Student: The target is a PadR family transcriptional regulator from Actinomycetota: MSRSELSQFSYGVLALIGRNGAGPHDLVQYARRGRVYERSADSQYYAEPKRLAALGYLKAEKQPGKTRERTHYTLTKKGLQALRDWMNEPCSFTGIDSDAILRMLAADLVGERRVRKSLLPLREEIDDLNGRLDEAERAAASYPHREKYLLLNHSLARAILRAYSRWLDEVERKLEPRKAESSKRALPGRSGAARRKTSRRSR

The starting minibinder is: MTRKPSPNFSPELNAELQRLDREFDAALAAAPKRDRMRVFHQYLQDYWAAGEAAGVADPEVFDDYLEANIDDIVDAVQ

Predicted structure:
Amino acid sequence: MSRSELSQFSYGVLALIGRNGAGPHDLVQYARRGRVYERSADSQYYAEPKRLAALGYLKAEKQPGKTRERTHYTLTKKGLQALRDWMNEPCSFTGIDSDAILRMLAADLVGERRVRKSLLPLREEIDDLNGRLDEAERAAASYPHREKYLLLNHSLARAILRAYSRWLDEVERKLEPRKAESSKRALPGRSGAARRKTSRRSR
Amino acid sequence: MTRKPSPNFSPELNAELQRLDREFDAALAAAPKRDRMRVFHQYLQDYWAAGEAAGVADPEVFDDYLEANIDDIVDAVQ
Repeated sequence: MSRSELSQFSYGVLALIGRNGAGPHDLVQYARRGRVYERSADSQYYAEPKRLAALGYLKAEKQPGKTRERTHYTLTKKGLQALRDWMNEPCSFTGIDSDAILRMLAADLVGERRVRKSLLPLREEIDDLNGRLDEAERAAASYPHREKYLLLNHSLARAILRAYSRWLDEVERKLEPRKAESSKRALPGRSGAARRKTSRRSR
Repeated sequence: MTRKPSPNFSPELNAELQRLDREFDAALAAAPKRDRMRVFHQYLQDYWAAGEAAGVADPEVFDDYLEANIDDIVDAVQ
């Protein structure tokens, strides 16, 4: 059964709402924990549940909040059936949407030095994402009804981050190092304490 | 969409949030419908940046304050 009014993101929202329901703030927090595999803009987590409720997939109701009354969404029969129908469709590999891969395709046009330099911040982002996964793992214990499934997604996210780290190591080995200039020397052949290339260069 | 000052926030933060609300209302009124979600996304980024810059003691209270008024904002965007 095809539901043209529902996107992959719509199904994600229905799933995140879960058996106990959720408000938009809860969805944003869930999305922040899943940043490795979920990149939707935060505004969508405020807008989409309301749209889905208008279409009958969710029910909206007001609940007490810490400061004021909040909107809480729960799945309807229609919403649950939509998730079941979605599971009858085969999962597809939708490809990897990677800024890094696209930048690498430009290396013969803009030069390897520029591409290599542009990728440096990605290591720091990978470290941040690993930290977020550490927090997500701790938070998963608060949701025993889906902890197993959250940890399975966490495991995949870790594998993706490890693959990117190994790929960046290959990039640093294979992309042309900076050409020798009058004030600089070639890098050492190897270093047992090569934690950071910049610390060895201290330039 | 008039935001009441929160006693949990500094006067400086409350004034900044009111400024952000006014800028959002103006940007939304000027935007074609297809751009309204982008305007809303920018507002959310500015909202959270304001709380971070102010050193909000309880982020959950800060986010709950946003959520308490969000239904009218979403209606205006959609």

Tutor: None of these binders has been made or tested, so all structures and outcomes are predictions.

Student: What do the binder changes F40L and E60W do?

Tutor: F40 rests against target S43 and Y46, and E60 forms a salt bridge with target K66. The variant ranks lower than the start, with no reliable placement. Losing either the ring or the charge could be responsible.

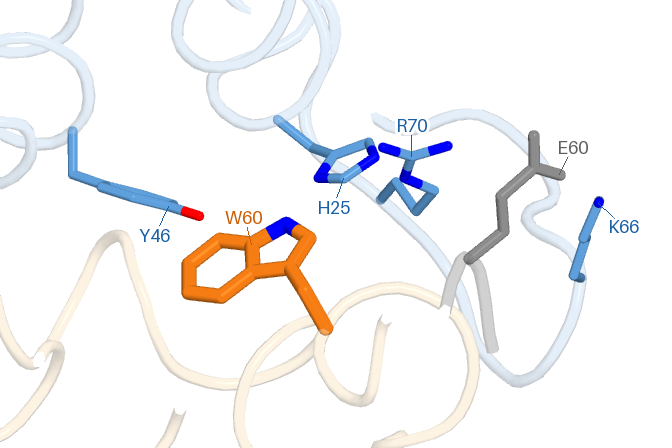
E60W near target H25, Y46, K66 and R70, overlaid on the earlier pose, with the old side chain gray, the new orange and target residues blue. Throughout, dashed lines are the polar contacts of just the one model drawn; a bond that most other predictions lack is treated as absent in the text.

Student: How about D63H, E67H, D71S and V74L?

Tutor: D63 touches target H25, E67 and D71 pair with target R70 and K62, and V74 meets target Y46, A47 and K50. Predicted affinity is lower, and the pose is uncertain. Removing three acids may weaken attraction to this basic surface.

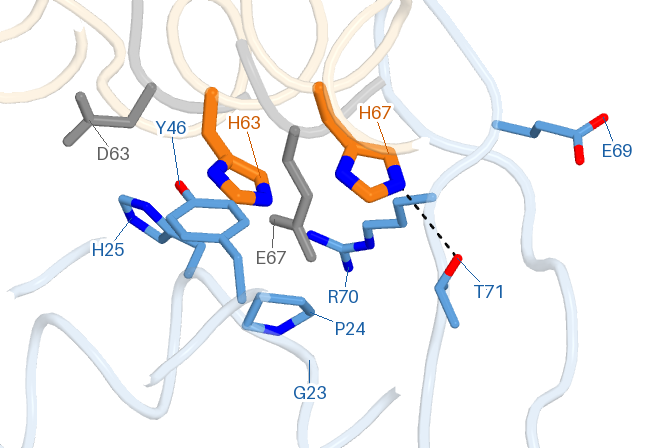
E67H and D63H near target P24, H25 and R70.

Student: And F40L alone?

Tutor: This isolates the ring lying against target S43 and Y46. The modelled interface deteriorates, leaving no dependable pose. Leucine probably cannot reproduce phenylalanine's broad, flat fit.

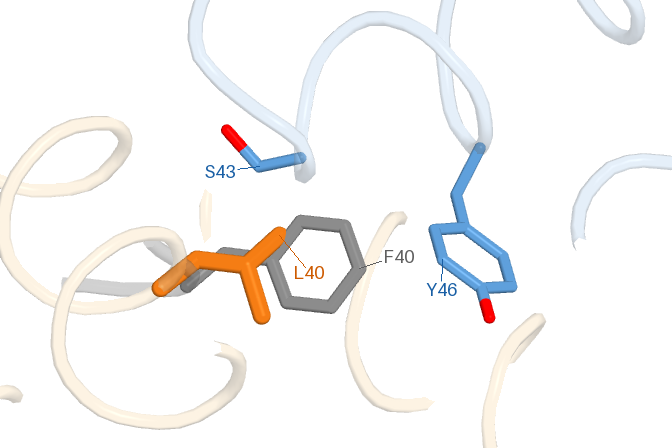
F40L beside target S43 and Y46.

Student: What about D64T, Y65N, E67W and I70L?

Tutor: D64 hydrogen-bonds to target T67, which Y65 grazes. Both acids pair with target R70, and I70 touches target Y46. The variant ranks lower and cannot be placed reliably, perhaps because that arginine loses both partners.

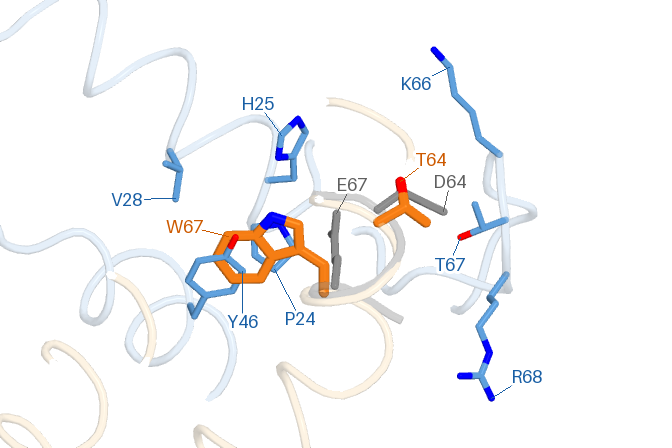
E67W and D64T overlaid on the earlier pose, near target P24, H25 and T67.

Student: What happens with H41N?

Tutor: H41, in the binder's second helix, leans on target A41. Predicted affinity is much higher, and this becomes the parent sequence. N41 keeps that contact, touches target S43 and hydrogen-bonds to the backbone of target D42 and S43. Binder M37 also gains a backbone hydrogen bond to that serine. The compact amide seems well sized to reach the target's main chain.

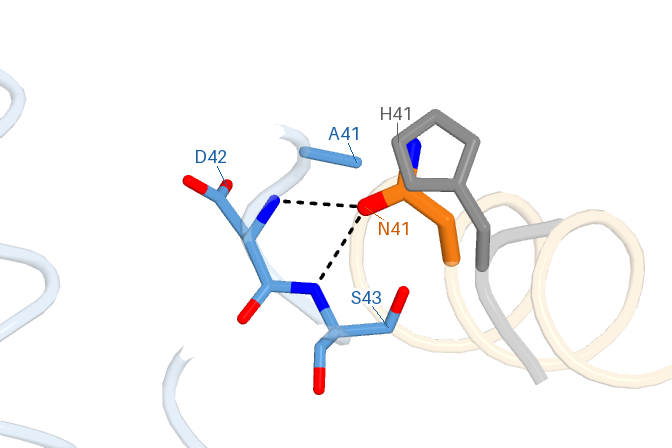
H41N beside target A41, D42 and S43.

Student: From there, what do M37F, L66F, D71E and V74S do?

Tutor: M37 covers target S43, Q44 and A47, L66 and V74 border target Y46, and D71 pairs with target K50 and K62. The variant ranks far lower, without a trustworthy pose. Crowding by the rings or loss of valine's nonpolar surface could contribute.

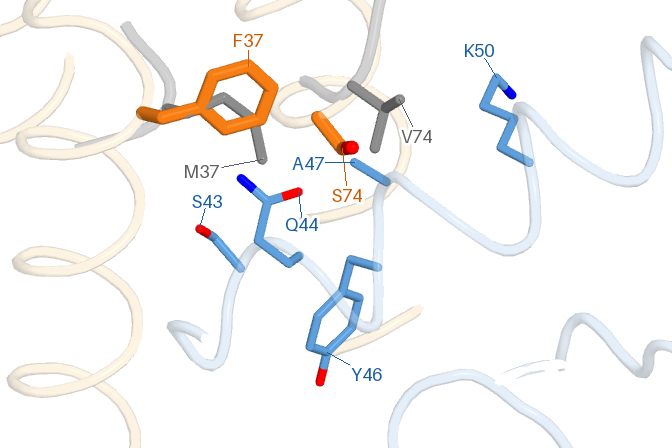
M37F and V74S near target S43, Q44, Y46, A47 and K50.

Student: And D58L with D63N?

Tutor: In the parent's third helix, D58 pairs with target K66 and D63 hydrogen-bonds to target H25. By the model, this variant is much less likely to bind. Its placement is unresolved, but the lost negative charge may matter.

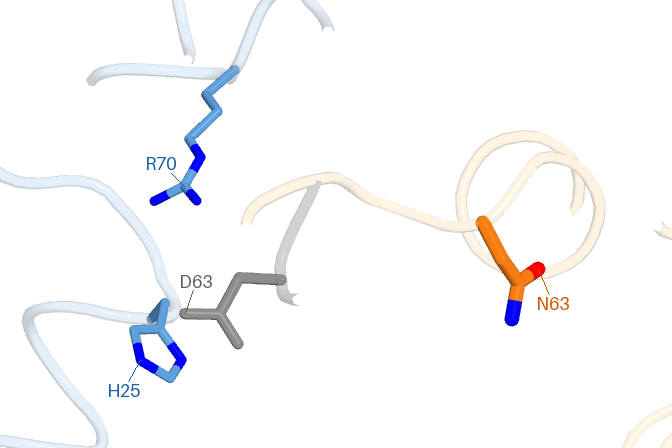
D63N overlaid on the earlier pose, near target H25 and R70.

Student: What about D58P?

Tutor: It replaces the same partner of target K66, and the modelled interface deteriorates. P58 only brushes target Q29, while binder E60 loses contacts with target K66 and R70. Proline lacks the charge and may also shift the helix.

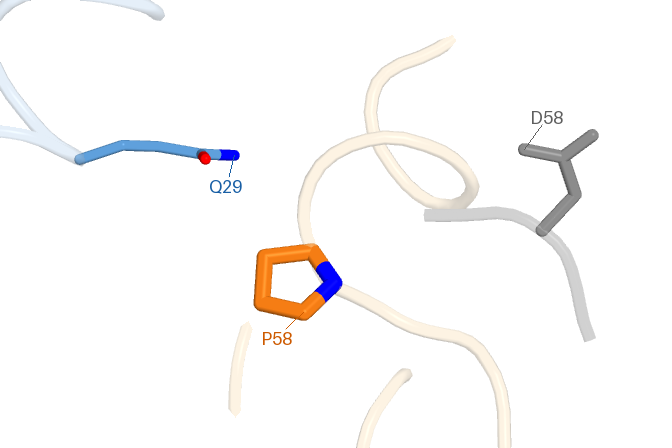
D58P near target Q29, with the old binder overlaid on the new pose.

Student: What comes of F40L, N41G, W48R and D63E?

Tutor: F40 meets target S43 and Y46, N41 bonds to the target backbone, W48 rests on target R32, D42 and Y46, and D63 hydrogen-bonds to target H25. The variant ranks far lower, and its pose is uncertain. Glycine has no amide side chain to make asparagine's bonds, and losing both aromatics probably adds to the cost.

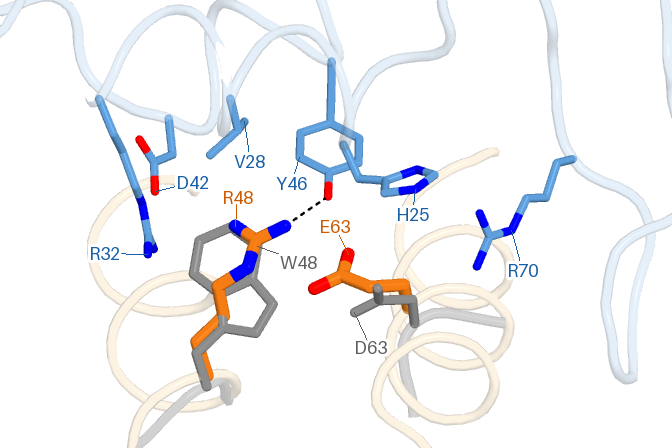
W48R and D63E near target H25, R32, D42 and Y46.

Student: How do P59D, F62Y, A68G and N69D fare?

Tutor: Only A68 has a steady contact beforehand, with target R68. The variant ranks higher and becomes the parent sequence. D59 hydrogen-bonds to target H25 and Q29, Y62 lies against target H25 and Y46, and G68 and D69 skim target R68. Binder D58 switches from target K66 to R32, and binder W48 gains a hydrogen bond to target D42. The network around target H25 plausibly helps, though no single change can take the credit.

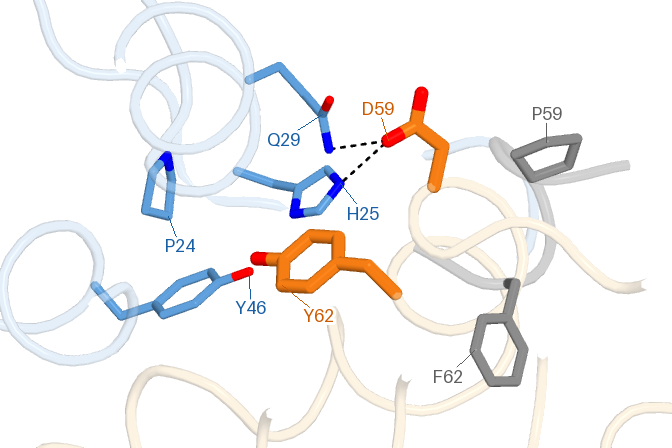
F62Y and P59D near target H25, Q29 and Y46, with the old binder overlaid on the new pose.

Student: Next, K4Y, F40Y, E67L and D71E?

Tutor: K4 grazes target R68, F40 meets target S43 and Y46, E67 touches target R70, and D71 bonds with target K50, K62 and T71. Predicted affinity is far lower, with no clear pose. The added hydroxyl or the longer acid may disturb a close fit.

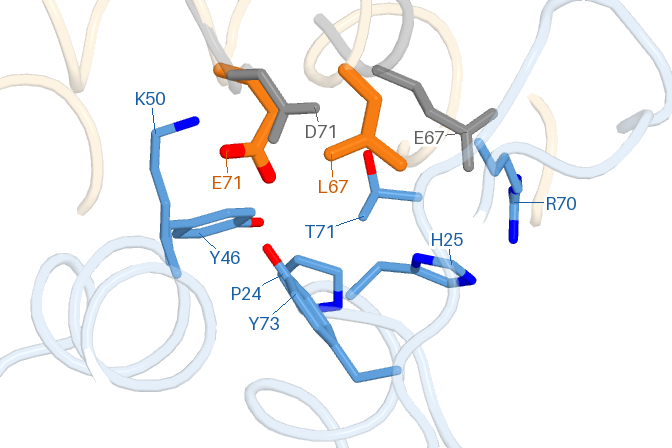
D71E and E67L near target K50, R70 and T71.

Student: What do D59S and Q78L do?

Tutor: D59 hydrogen-bonds to target H25 and Q29, while Q78 hardly reaches target A47. This variant ranks lower. Neither new residue holds a contact, and binder Y62 leaves target H25. Serine is probably too short to sustain aspartate's bonds.

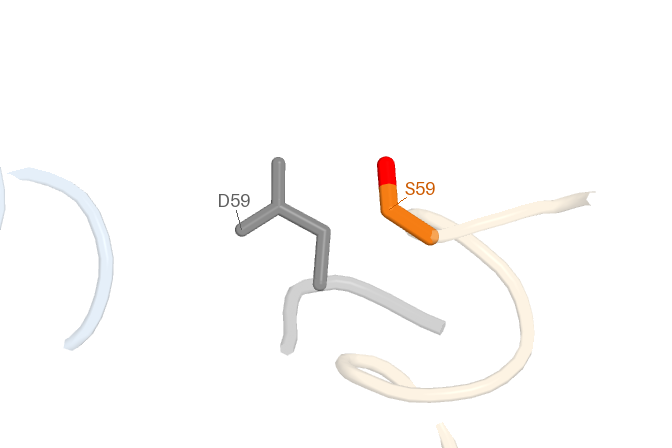
D59S, with the old binder overlaid on the new pose.

Student: And N41H, L44I, W48I and Y62R?

Tutor: N41 bonds to the target backbone, L44 covers target D42, S43 and Y46, and both aromatics touch target H25. The modelled interface deteriorates sharply. H41 lacks the backbone bonds and I48 loses steady contact, while I44 keeps leucine's partners. R62 pairs with target D42 but sits near the target's positive R32. Lost bonds and repulsion likely outweigh the new salt bridge.

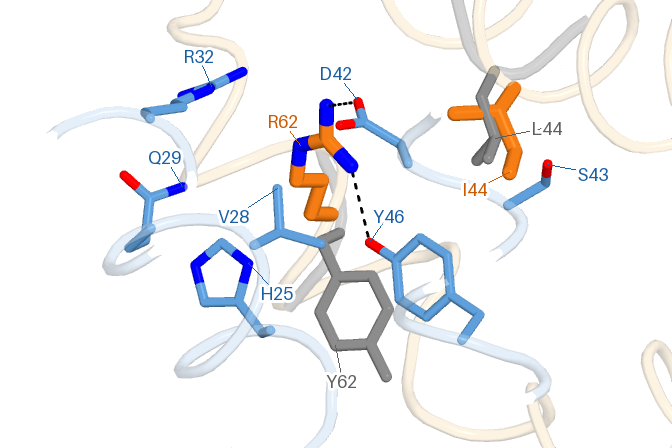
Y62R and L44I near target H25, R32, D42 and Y46.

Student: How about D58S, Y62N, I70V and Q78M?

Tutor: D58 pairs with target R32, Y62 and I70 touch target Y46, and Q78 skims target A47. By the model, binding is less likely. S58 and N62 hydrogen-bond to target H25 and Y46 respectively, while V70 and M78 keep the old contacts. The new bonds may not repay the lost salt bridge and ring.

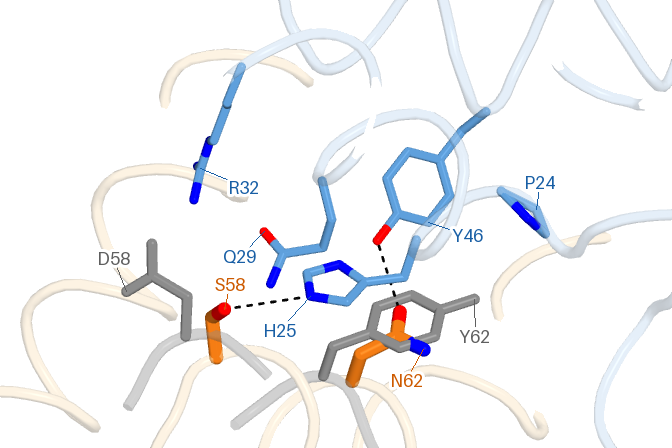
Y62N and D58S near target H25, R32 and Y46.

Student: What does L44N do?

Tutor: L44 sits against target D42, S43 and Y46. The variant ranks far lower and has no reliable pose. Asparagine is similar in size but polar, suggesting that this spot needs nonpolar packing.

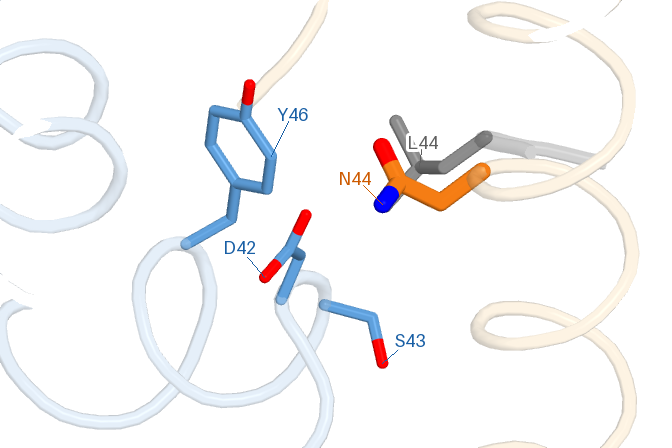
L44N beside target D42, S43 and Y46.

Student: And F40Y alone?

Tutor: F40 contacts target S43 and Y46. Predicted affinity is much lower. Y40 touches the same residues, so the contacts do not explain it. Burying an unpaired hydroxyl is one possibility.

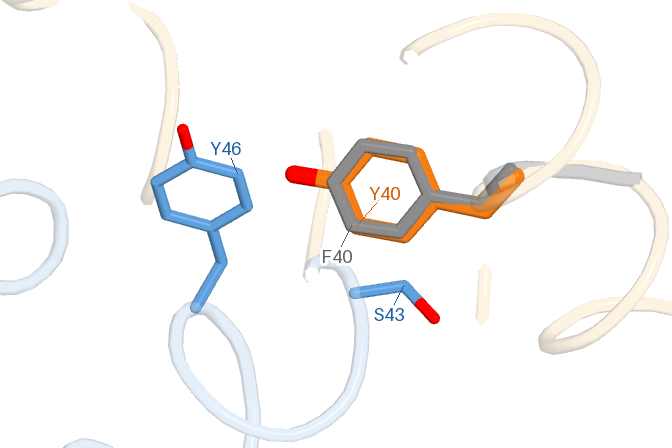
F40Y beside target S43 and Y46.

Student: What about K4R with E67V?

Tutor: Both sit in binder loops, K4 grazing target R68 and E67 touching target R70. The modelled interface improves, and both changes are kept. R4 lies against target R68 and makes a backbone hydrogen bond to it despite their like charges. V67 touches target R68 and R70. Packing along the arginines' carbon chains may help, but neither change is isolated.

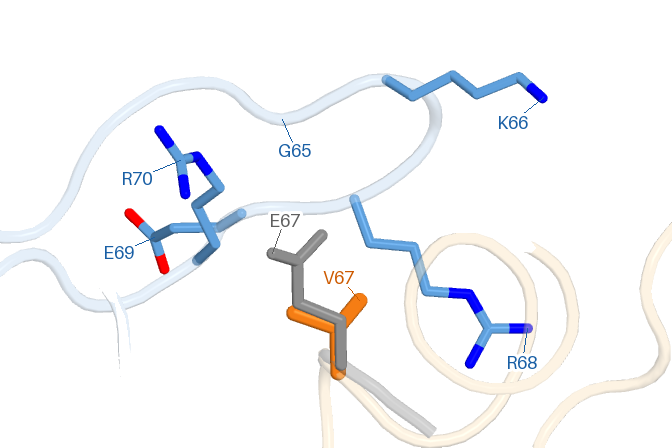
E67V near target K66, R68 and R70.

Student: Which design is best overall?

Tutor: That one, which ranks far higher than the start and carries K4R, H41N, P59D, F62Y, E67V, A68G and N69D: MTRRPSPNFSPELNAELQRLDREFDAALAAAPKRDRMRVFNQYLQDYWAAGEAAGVADDEVYDDYLVGDIDDIVDAVQ

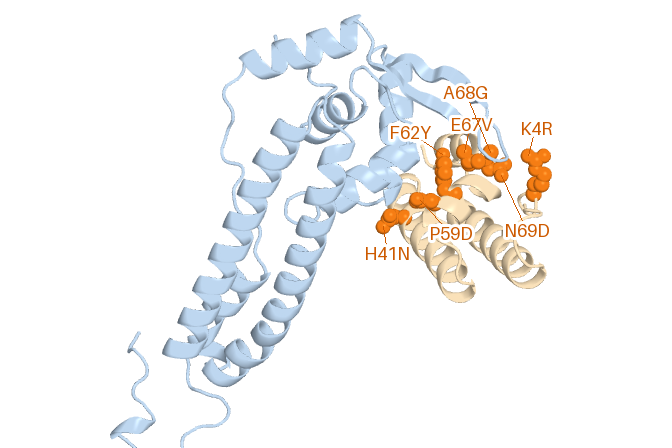
The final complex, with the target pale blue, the binder pale orange and changed side chains as orange spheres.

Student: So what does this target want from a binder?

Tutor: Against target A41 to A47, the predictions favor binder F40, N41 and L44: a plain aromatic ring, a small amide that bonds to backbone, and a nonpolar side chain. Single changes support each. Around target H25, Q29 and R32, they favor acids at binder 58 and 59 and aromatics at 48 and 62, mostly on evidence from grouped changes. Binder R4 and V67 meet the target's loop arginines, I70 and V74 cover target Y46, and D71 and D75 pair with target K62 and K50. The predictions argue against leucine or tyrosine at 40, histidine at 41, asparagine at 44, proline at 58, and removing several interface acids together.